User: What is the target, and where is its site?

Advisor: It is the protein component of ribonuclease P from Geobacteraceae, part of the enzyme that trims precursor tRNA. The site spans helices, strands and loops, mixing basic, polar and hydrophobic side chains.

User: The target sequence, possibly a single domain, is: MSRPEHPNSFPKSLRLRKRRDYLSVNQQGQRVTASHFIVIRRDCPGSAVRIGITASKKVGGAVVRNRIKRFVRECSRLHKEWFQQADYSLIARSSAARLDFAGVCRDLQRALQKLQAHHG

The starting binder, a nanobody numbered sequentially along its chain, is: EVQLVESGGGLVQPGGSLRLSCAASGFTISDYGMAWFRQAPGKEREGVSGIFAGTGTTYYADSVKGRFTISSDNAKNTVYLQMNSLRPEDTAVYYCARADIYGYPSLDPEYYDYWGKGTLVTVSS

Predicted structure:
């Protein structure tokens, strides 16, 4: 048996990796638009949570986009309870470029709460 | 170099039809989402229709549903917009654009990274 990674880690198995899976979530999932993020959820009964993170080039150069992706990844790792058995696509809007970590978490929480209410 | 070249615009009477073409080079359209936007004088650029050329999935602004049809010819690396039942309010410069986010069906111009120079469509009697 392989050893588990660190507690509360965001391992590769929790990442939405394949283009086909991104396409499925983005086109068929339920969408909520918050101030700085778009969050799209597609239920996948029997599957683990998978999270894909995208930042358009309008967010900034590679350094800025990678920083925002790191914030989103860390936020998701720290708040796994916000997510349910589904595939999630998290898309940073251009306004996310200036957010700090706390700002990322607040906006993601807001979007995820809206998705929870819609699903009932 | 990524380039998008629109053609097919012109003057047409209300109720008429036009077909716009967008020839893409520097990338393969089947790997991306593609869309048409339009901008009338004094107005903001608005989304018209989009397509994921690799799957054939399409989406439309409510104002053009049933009148406009987006399609692609992946062998020619070209996207088309068939515009039927044209109205004076369809008068605008029409732009072809390539999506920056894979698979996301949005008509928000924020999510498009490359744009053509546009082709003018005038609907007038």
């Amino acid at each position: 048996m392989s050893r588990p990674e660190h507690p509360n880690s965001f391992p590769k198995s929790l990442r939405l990796r394949k283009r086909r899976d991104y396409l499925s979530v983005n086109q068929q999932g339920q969408r909520v638009t918050a101030s700085h993020f778009i969050v799209i959820r597609r239920d996948c009964p029997g599957s683990a949570v998978r999270i894909g993170i995208t930042a358009s080039k309008k967010v900034g150069g590679a350094v800025v986009r990678n920083r925002i992706k790191r914030f989103v990844r860390e936020c998701s790792r720290l708040h796994k309870e916000w997510f349910q058995q589904a595939d999630y696509s998290l898309i940073a809007r251009s306004s996310a470029a200036r957010l700090d970590f706390a700002g990322v978490c607040r906006d993601l929480q807001r979007a995820l709460q809206k998705l929870q209410a819609h699903h009932g | 170099e990524v380039q998008l070249v629109e053609s097919g615009g012109g003057l047409v009477q209300p109720g008429g039809s036009l077909r716009l073409s967008c020839a893409a080079s520097g990338f393969t359209i089947s790997d991306y989402g593609m869309a048409w936007f339009r901008q009338a004088p004094g107005k903001e650029r608005e989304g018209v229709s989009g397509i994921f050329a690799g799957t054939g999935t399409t989406y439309y602004a409510d104002s053009v549903k049933g009148r406009f049809t987006i399609s692609s010819d992946n062998a020619k690396n070209t996207v088309y917009l068939q515009m039927n039942s044209l109205r004076p309010e369809d008068t605008a410069v029409y732009y072809c654009a390539r999506a920056d986010i894979y698979g996301y069906p949005s008509l928000d111009p924020e999510y498009y990274d490359y744009w053509g120079k546009g082709t003018l469509v005038t609907v007038s009697s």

How should I read the results?

Advisor: All structures and binding effects here are computed predictions, not measurements. Each variant makes swaps in the binder and is compared with the best design so far, initially the starting one.

User: Would Phe52 to Tyr in CDR2, with Asp100 to Gln in CDR3, damage the interface?

Advisor: Yes, predicted binding likely suffers. One swap adds a hydroxyl and the other removes a charge, but neither the starting design nor this variant docks reliably, so contacts cannot explain the result. The starting design stays.

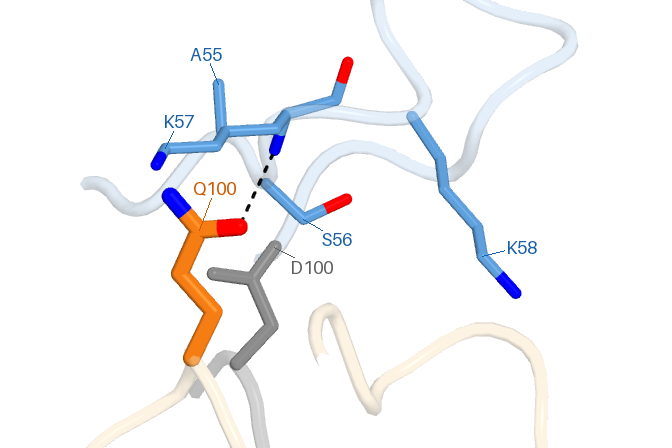
Asp100 to Gln near target Ser56, Lys57 and Lys58, with the old side chain gray, the new one orange and target residues blue. Dashes in these pictures mark polar contacts in a single prediction; the text follows the consensus of the predictions, so the two can differ.

User: Do Thr55 to Asp in CDR2 and Tyr111 to Asn in CDR3 make a weaker binder?

Advisor: Yes, weaker, as modelled. The pair adds an acid and removes an aromatic ring. Placement remains uncertain, leaving no dependable contacts to interpret, and both are dropped.

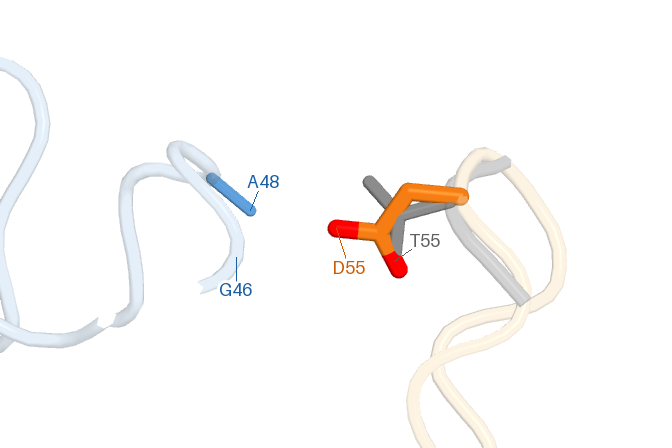
Thr55 to Asp near target Gly46 and Ala48, with the old binder laid onto the new pose.

User: Is Tyr102 to Ile, in CDR3, harmful or helpful?

Advisor: Helpful, the prediction suggests. The binder now settles into a credible position. Ile102 rests against the target's helical Arg19, Tyr22 and Leu23, and its backbone hydrogen-bonds to Asn26. A compact, branched hydrophobic side chain probably fits this patch better than tyrosine's long ring. This becomes the best design so far.

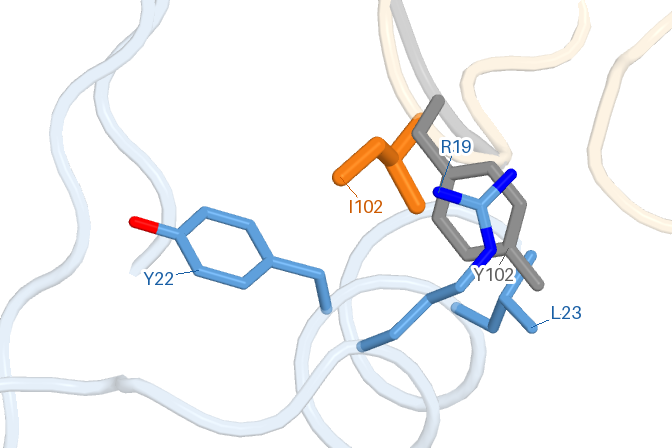
Tyr102 to Ile beside target Arg19, Tyr22 and Leu23.

User: With Thr55 to Lys and, in CDR3, Tyr104 to Gln, does the binder hold on any differently?

Advisor: Yes, its predicted hold is much worse, and it no longer docks reliably. Thr55 only grazes target Gln27, whereas Tyr104 lies across the target's strand residues Arg31, Ile38, Ile40 and Ile91. Losing the ring from that largely hydrophobic surface is a plausible cause, though the swaps are not separated. Neither is kept.

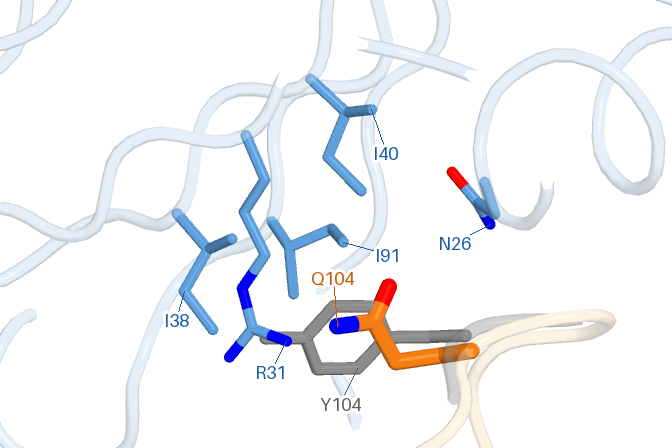
Tyr104 to Gln among target Arg31, Ile38, Ile40 and Ile91.

User: Would Ile29 to Phe, in CDR1, damage the interface?

Advisor: Yes, modelled binding likely suffers, and the placement becomes uncertain. Ile29 makes no lasting contact with the target, so the contacts offer no explanation. Ile29 stays.

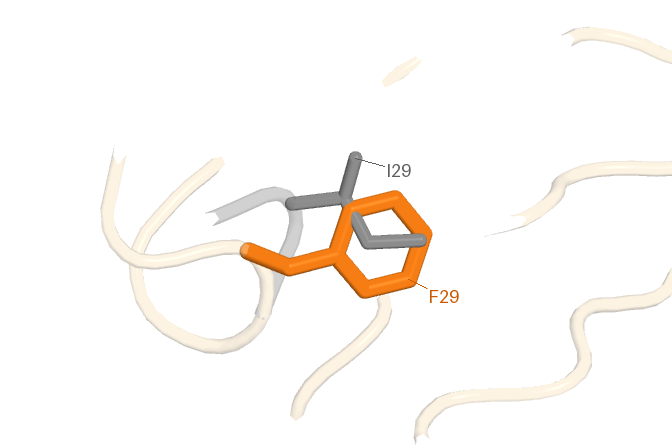
Ile29 to Phe, with no target residue close enough to draw.

User: Do Tyr104 to Phe and Pro105 to Val, both in CDR3, weaken the binder?

Advisor: No, it is predicted to be stronger. Phe104 covers the same target residues as tyrosine, so the hydroxyl seems dispensable. Pro105 only brushes target Asn26, while Val105 makes a backbone hydrogen bond to target Arg31, perhaps using the backbone NH that proline lacks.

Elsewhere, binder Asp31 trades a backbone hydrogen bond to target Arg19 for packing and a salt bridge, and binder Tyr111 gains a hydrogen bond to target Arg93. Binder Asp100 and Asp113 lose their links to target Lys57. Both swaps carry forward, with the credit undivided.

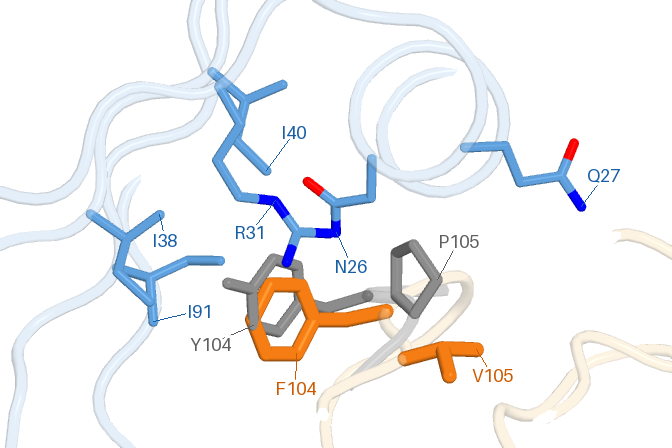
Tyr104 to Phe and Pro105 to Val near target Asn26, Arg31, Ile38, Ile40 and Ile91.

User: Is Ile29 to Phe, paired with Thr57 to Asn in CDR2, harmful or helpful?

Advisor: Apparently helpful, by prediction. Position 29 still has no lasting target contact. Thr57 has none either, but Asn57 hydrogen-bonds to target Gln27, a natural pairing of amides, while binder Asp31 loses its packing against Arg19. The new bond may explain the gain, but Phe29 now sits in a different background and could also contribute. Both are kept.

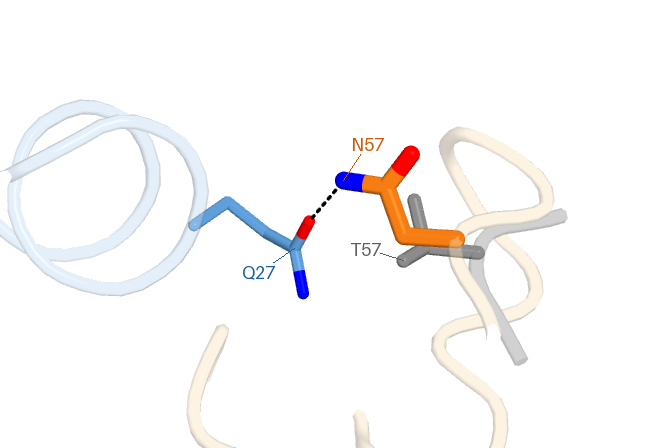
Thr57 to Asn beside target Gln27.

User: Does Tyr111 to Arg change the binder's hold?

Advisor: Yes, its modelled hold falls sharply. Tyr111 leans on target Ile38 and hydrogen-bonds to Arg93. Arg111 merely skims Ile38, Ser56, Lys58, Ile91 and Ala92, and binder Asp113 loses a salt bridge to target Lys58. Arginine gives up both of tyrosine's roles and probably meets repulsion from the basic neighbors. Tyr111 stays.

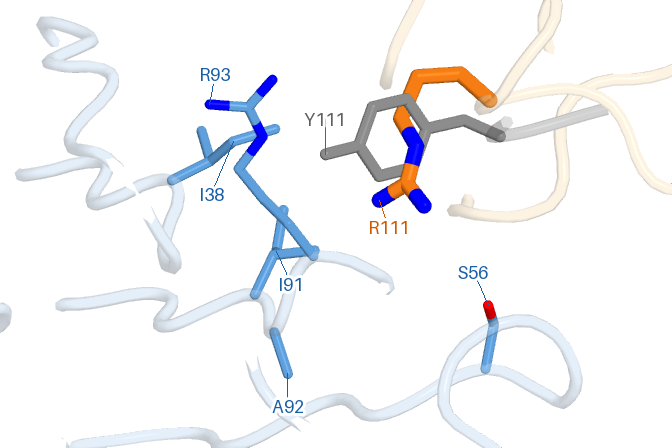
Tyr111 to Arg near target Ile38, Ser56, Ile91 and Arg93.

User: Would Tyr112 to Pro, in CDR3, damage the interface?

Advisor: Yes, predicted binding likely suffers badly. Position 112 keeps its backbone hydrogen bond to target Lys58, although binder Pro109 loses its own. That modest change hardly explains so large a drop. Proline's rigidity, or the missing aromatic ring, may disturb the loop. The swap is dropped.

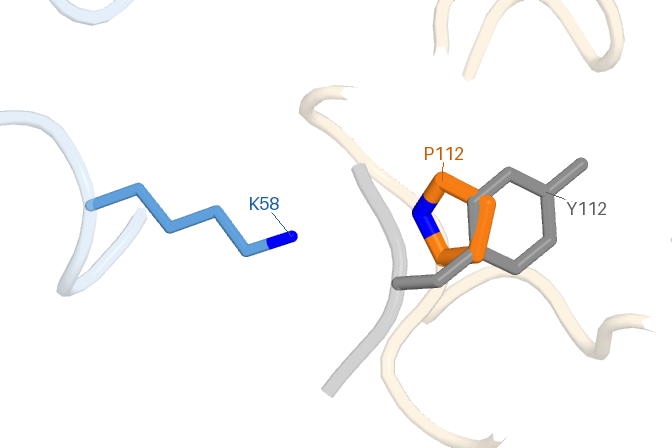
Tyr112 to Pro beside target Lys58.

User: Do Gly103 to Arg and Tyr111 to Ser, both in CDR3, make a weaker binder?

Advisor: Yes, far weaker in the prediction, with no dependable placement. Gly103 hydrogen-bonds through its backbone to target Gln27, a close approach that may leave little room for a side chain. Serine is also probably too short to replace Tyr111 against Ile38 and Arg93. Either could be responsible, and neither is kept.

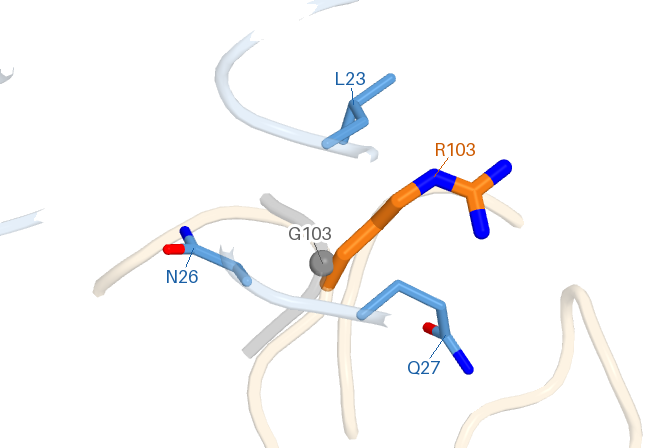
Gly103 to Arg near target Leu23, Asn26 and Gln27.

User: Are Phe104 to Glu and Tyr112 to Glu harmful or helpful?

Advisor: Very harmful, going by the model, and reliable docking is lost. Phe104 covers the target's isoleucine cluster, where burying a charge should be costly even with Arg31 nearby. Tyr112, whose backbone bonds to target Lys58, also loses its ring, so the blame cannot be assigned. Both are dropped.

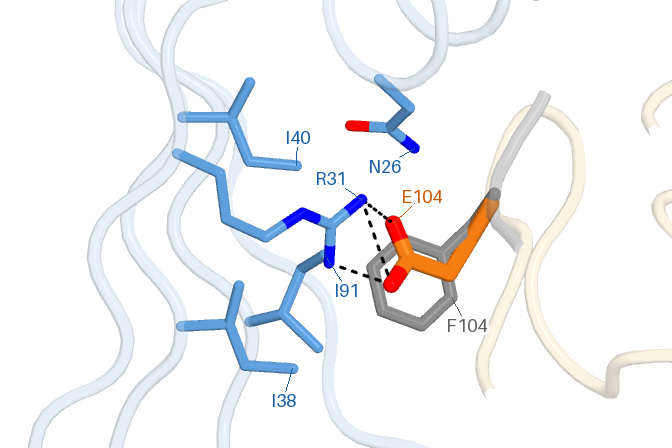
Phe104 to Glu among target Arg31, Ile38, Ile40 and Ile91.

User: With Ile101 to Tyr and Tyr111 to Leu in CDR3, does the binder hold on differently?

Advisor: Yes, it is expected to hold less well. Tyr101 sits against target Thr54 and Ile91 just as isoleucine does. Leu111 keeps the packing on Ile38 but cannot supply the hydrogen bond to Arg93. That suggests tyrosine's hydroxyl matters at 111, although extra bulk at 101 could also cost something. Neither is kept.

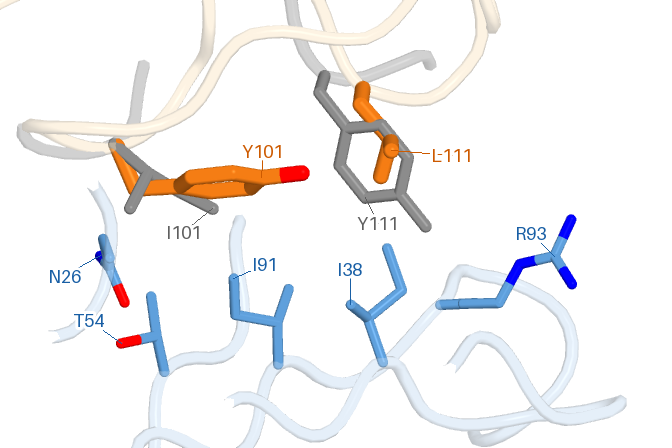
Ile101 to Tyr and Tyr111 to Leu near target Ile38, Thr54, Ile91 and Arg93.

User: Would Gly103 to Ile and Ser106 to Phe, in CDR3, damage the interface?

Advisor: Yes, computed binding likely suffers severely, and the placement becomes unreliable. Both add bulk, one where glycine's backbone meets target Gln27, the other where serine just brushes target Arg31. Crowding at 103 would fit the arginine variant too, but neither isolates that position. Both swaps are dropped.

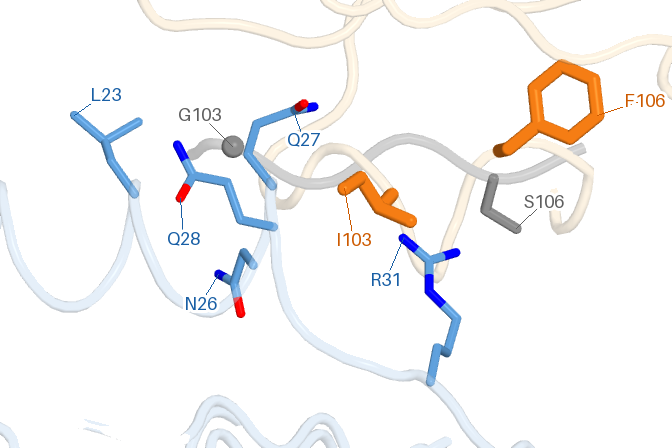
Gly103 to Ile and Ser106 to Phe near target Asn26, Gln27 and Arg31, with the variant laid onto the earlier design's pose.

User: Do Thr55 to Asp and, in CDR3, Pro109 to Tyr weaken the binder?

Advisor: Yes, it is predicted to be weaker. Thr55 by now hydrogen-bonds to target Gln27, which Asp55 only grazes. Tyr109 lies against target Lys58, but the backbone bonds from binder positions 109 and 110 to that lysine disappear. New packing of binder Asp113 against target Lys57 apparently does not compensate. Neither swap is kept.

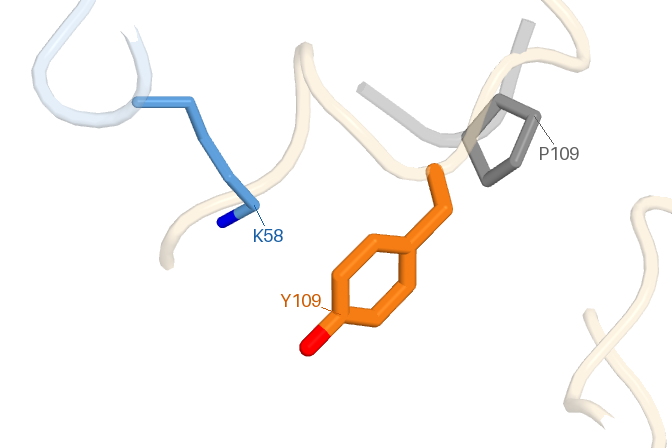
Pro109 to Tyr beside target Lys58.

User: Are Phe52 to Leu and, in CDR3, Asp113 to Val harmful or helpful?

Advisor: Helpful, according to the prediction. Leu52 only skims target Gln27, where phenylalanine packs, and Val113 gives up the salt bridge to target Lys58. Binder Pro109 and Glu110 lose their backbone bonds to Lys58 too. In exchange, binder Thr55 packs against Gln27 and Asp100 hydrogen-bonds to target Ser56. The binder may be seating differently, but the contacts do not clearly explain the gain. Both swaps carry forward.

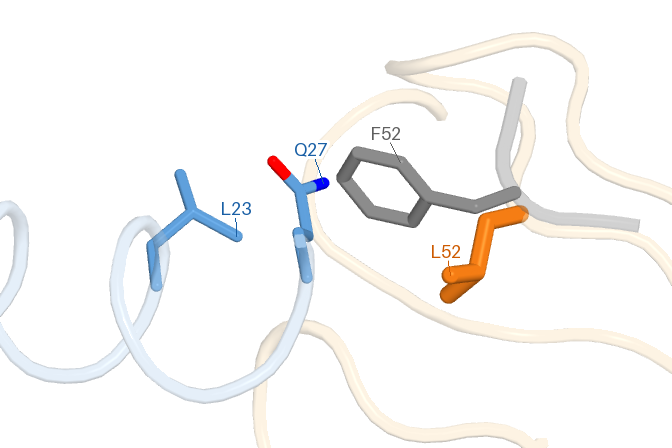
Phe52 to Leu near target Leu23 and Gln27.

User: With Tyr32 to His in CDR1 and Gly54 to Arg in CDR2, does the hold change?

Advisor: Yes, the modelled hold loosens. His32 grazes target Arg19 as tyrosine does. Arg54 adds a light touch on target Leu23 to glycine's on Gln27, and binder Asp31 gains packing against Leu23. These contacts do not explain the decline, though positive charge may be unwelcome near a basic target. Both are dropped.

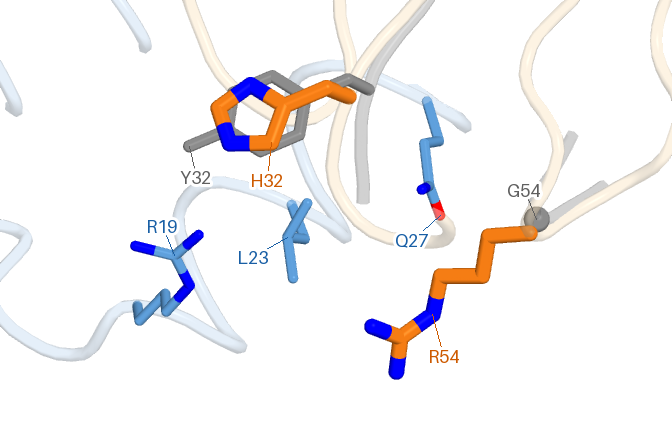
Gly54 to Arg and Tyr32 to His near target Arg19, Leu23 and Gln27.

User: Would Phe104 to Arg and Glu110 to Leu, in CDR3, damage the interface?

Advisor: Yes, predicted binding likely suffers greatly, and no reliable placement remains. Arginine replaces the ring on the isoleucine cluster with a positive charge near target Arg31. Leucine cannot reproduce Glu110's salt bridge to target Arg93 or its hydrogen bonds to Ser94's side chain and backbone. Either loss could suffice, and neither swap is kept.

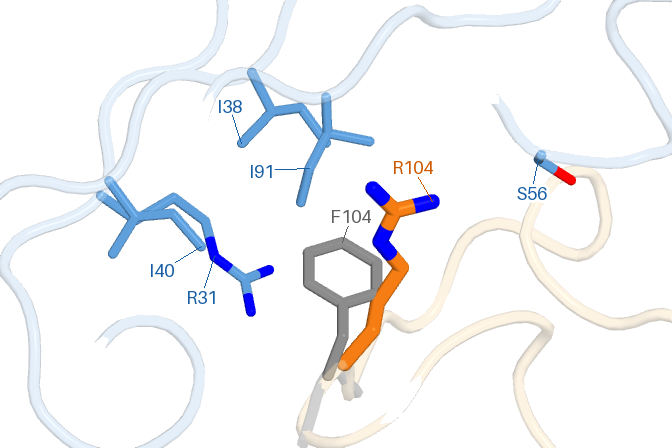
Phe104 to Arg near target Arg31, Ile38, Ile40 and Ile91, with the variant laid onto the earlier design's pose.

User: Which design is best overall?

Advisor: The one carrying Phe29, Leu52, Asn57, Ile102, Phe104, Val105 and Val113. Its predicted binding is far better than the starting design's, although confidence in its interface is only moderate.

Its sequence is: EVQLVESGGGLVQPGGSLRLSCAASGFTFSDYGMAWFRQAPGKEREGVSGILAGTGNTYYADSVKGRFTISSDNAKNTVYLQMNSLRPEDTAVYYCARADIIGFVSLDPEYYVYWGKGTLVTVSS

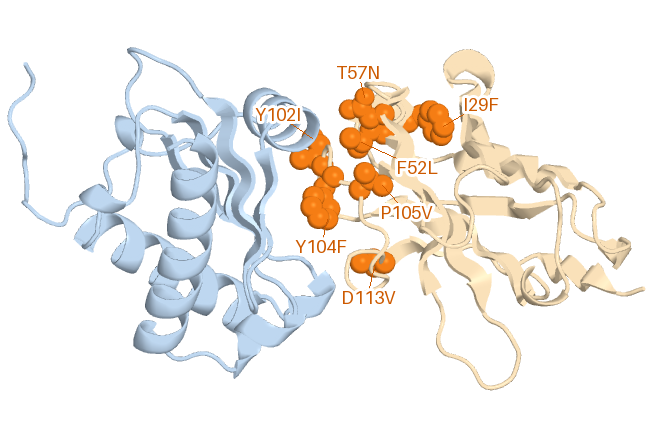
The whole final complex, target pale blue and binder pale orange, with side chains that differ from the start as orange spheres.

User: What does this target want from a binder?

Advisor: The predictions favor an interface carried mainly by CDR3, with a hydrophobic center. Binder Ile102 suits the target's Arg19, Tyr22 and Leu23 patch, Ile101 meets Thr54 and Ile91, and an aromatic ring at 104 covers the isoleucine cluster. Binder Gly103, Val105 and Tyr112 supply backbone hydrogen bonds to target Gln27, Arg31 and Lys58, respectively.

Around that center, they favor acidic and hydrogen-bonding side chains. Binder Asp31 pairs with target Arg19, Asp108 and Glu110 with Arg93, and Asp100 with Ser56 and Lys57's backbone. Tyr111 offers both a ring for Ile38 and a hydroxyl for Arg93. Not every salt bridge is needed, as Val113 shows.

The predictions argue against arginine at 111 and proline at 112, each tested alone. From paired swaps, they more tentatively discourage polar or charged replacements for the ring at 104, bulk at 103 and removal of the acid at 110.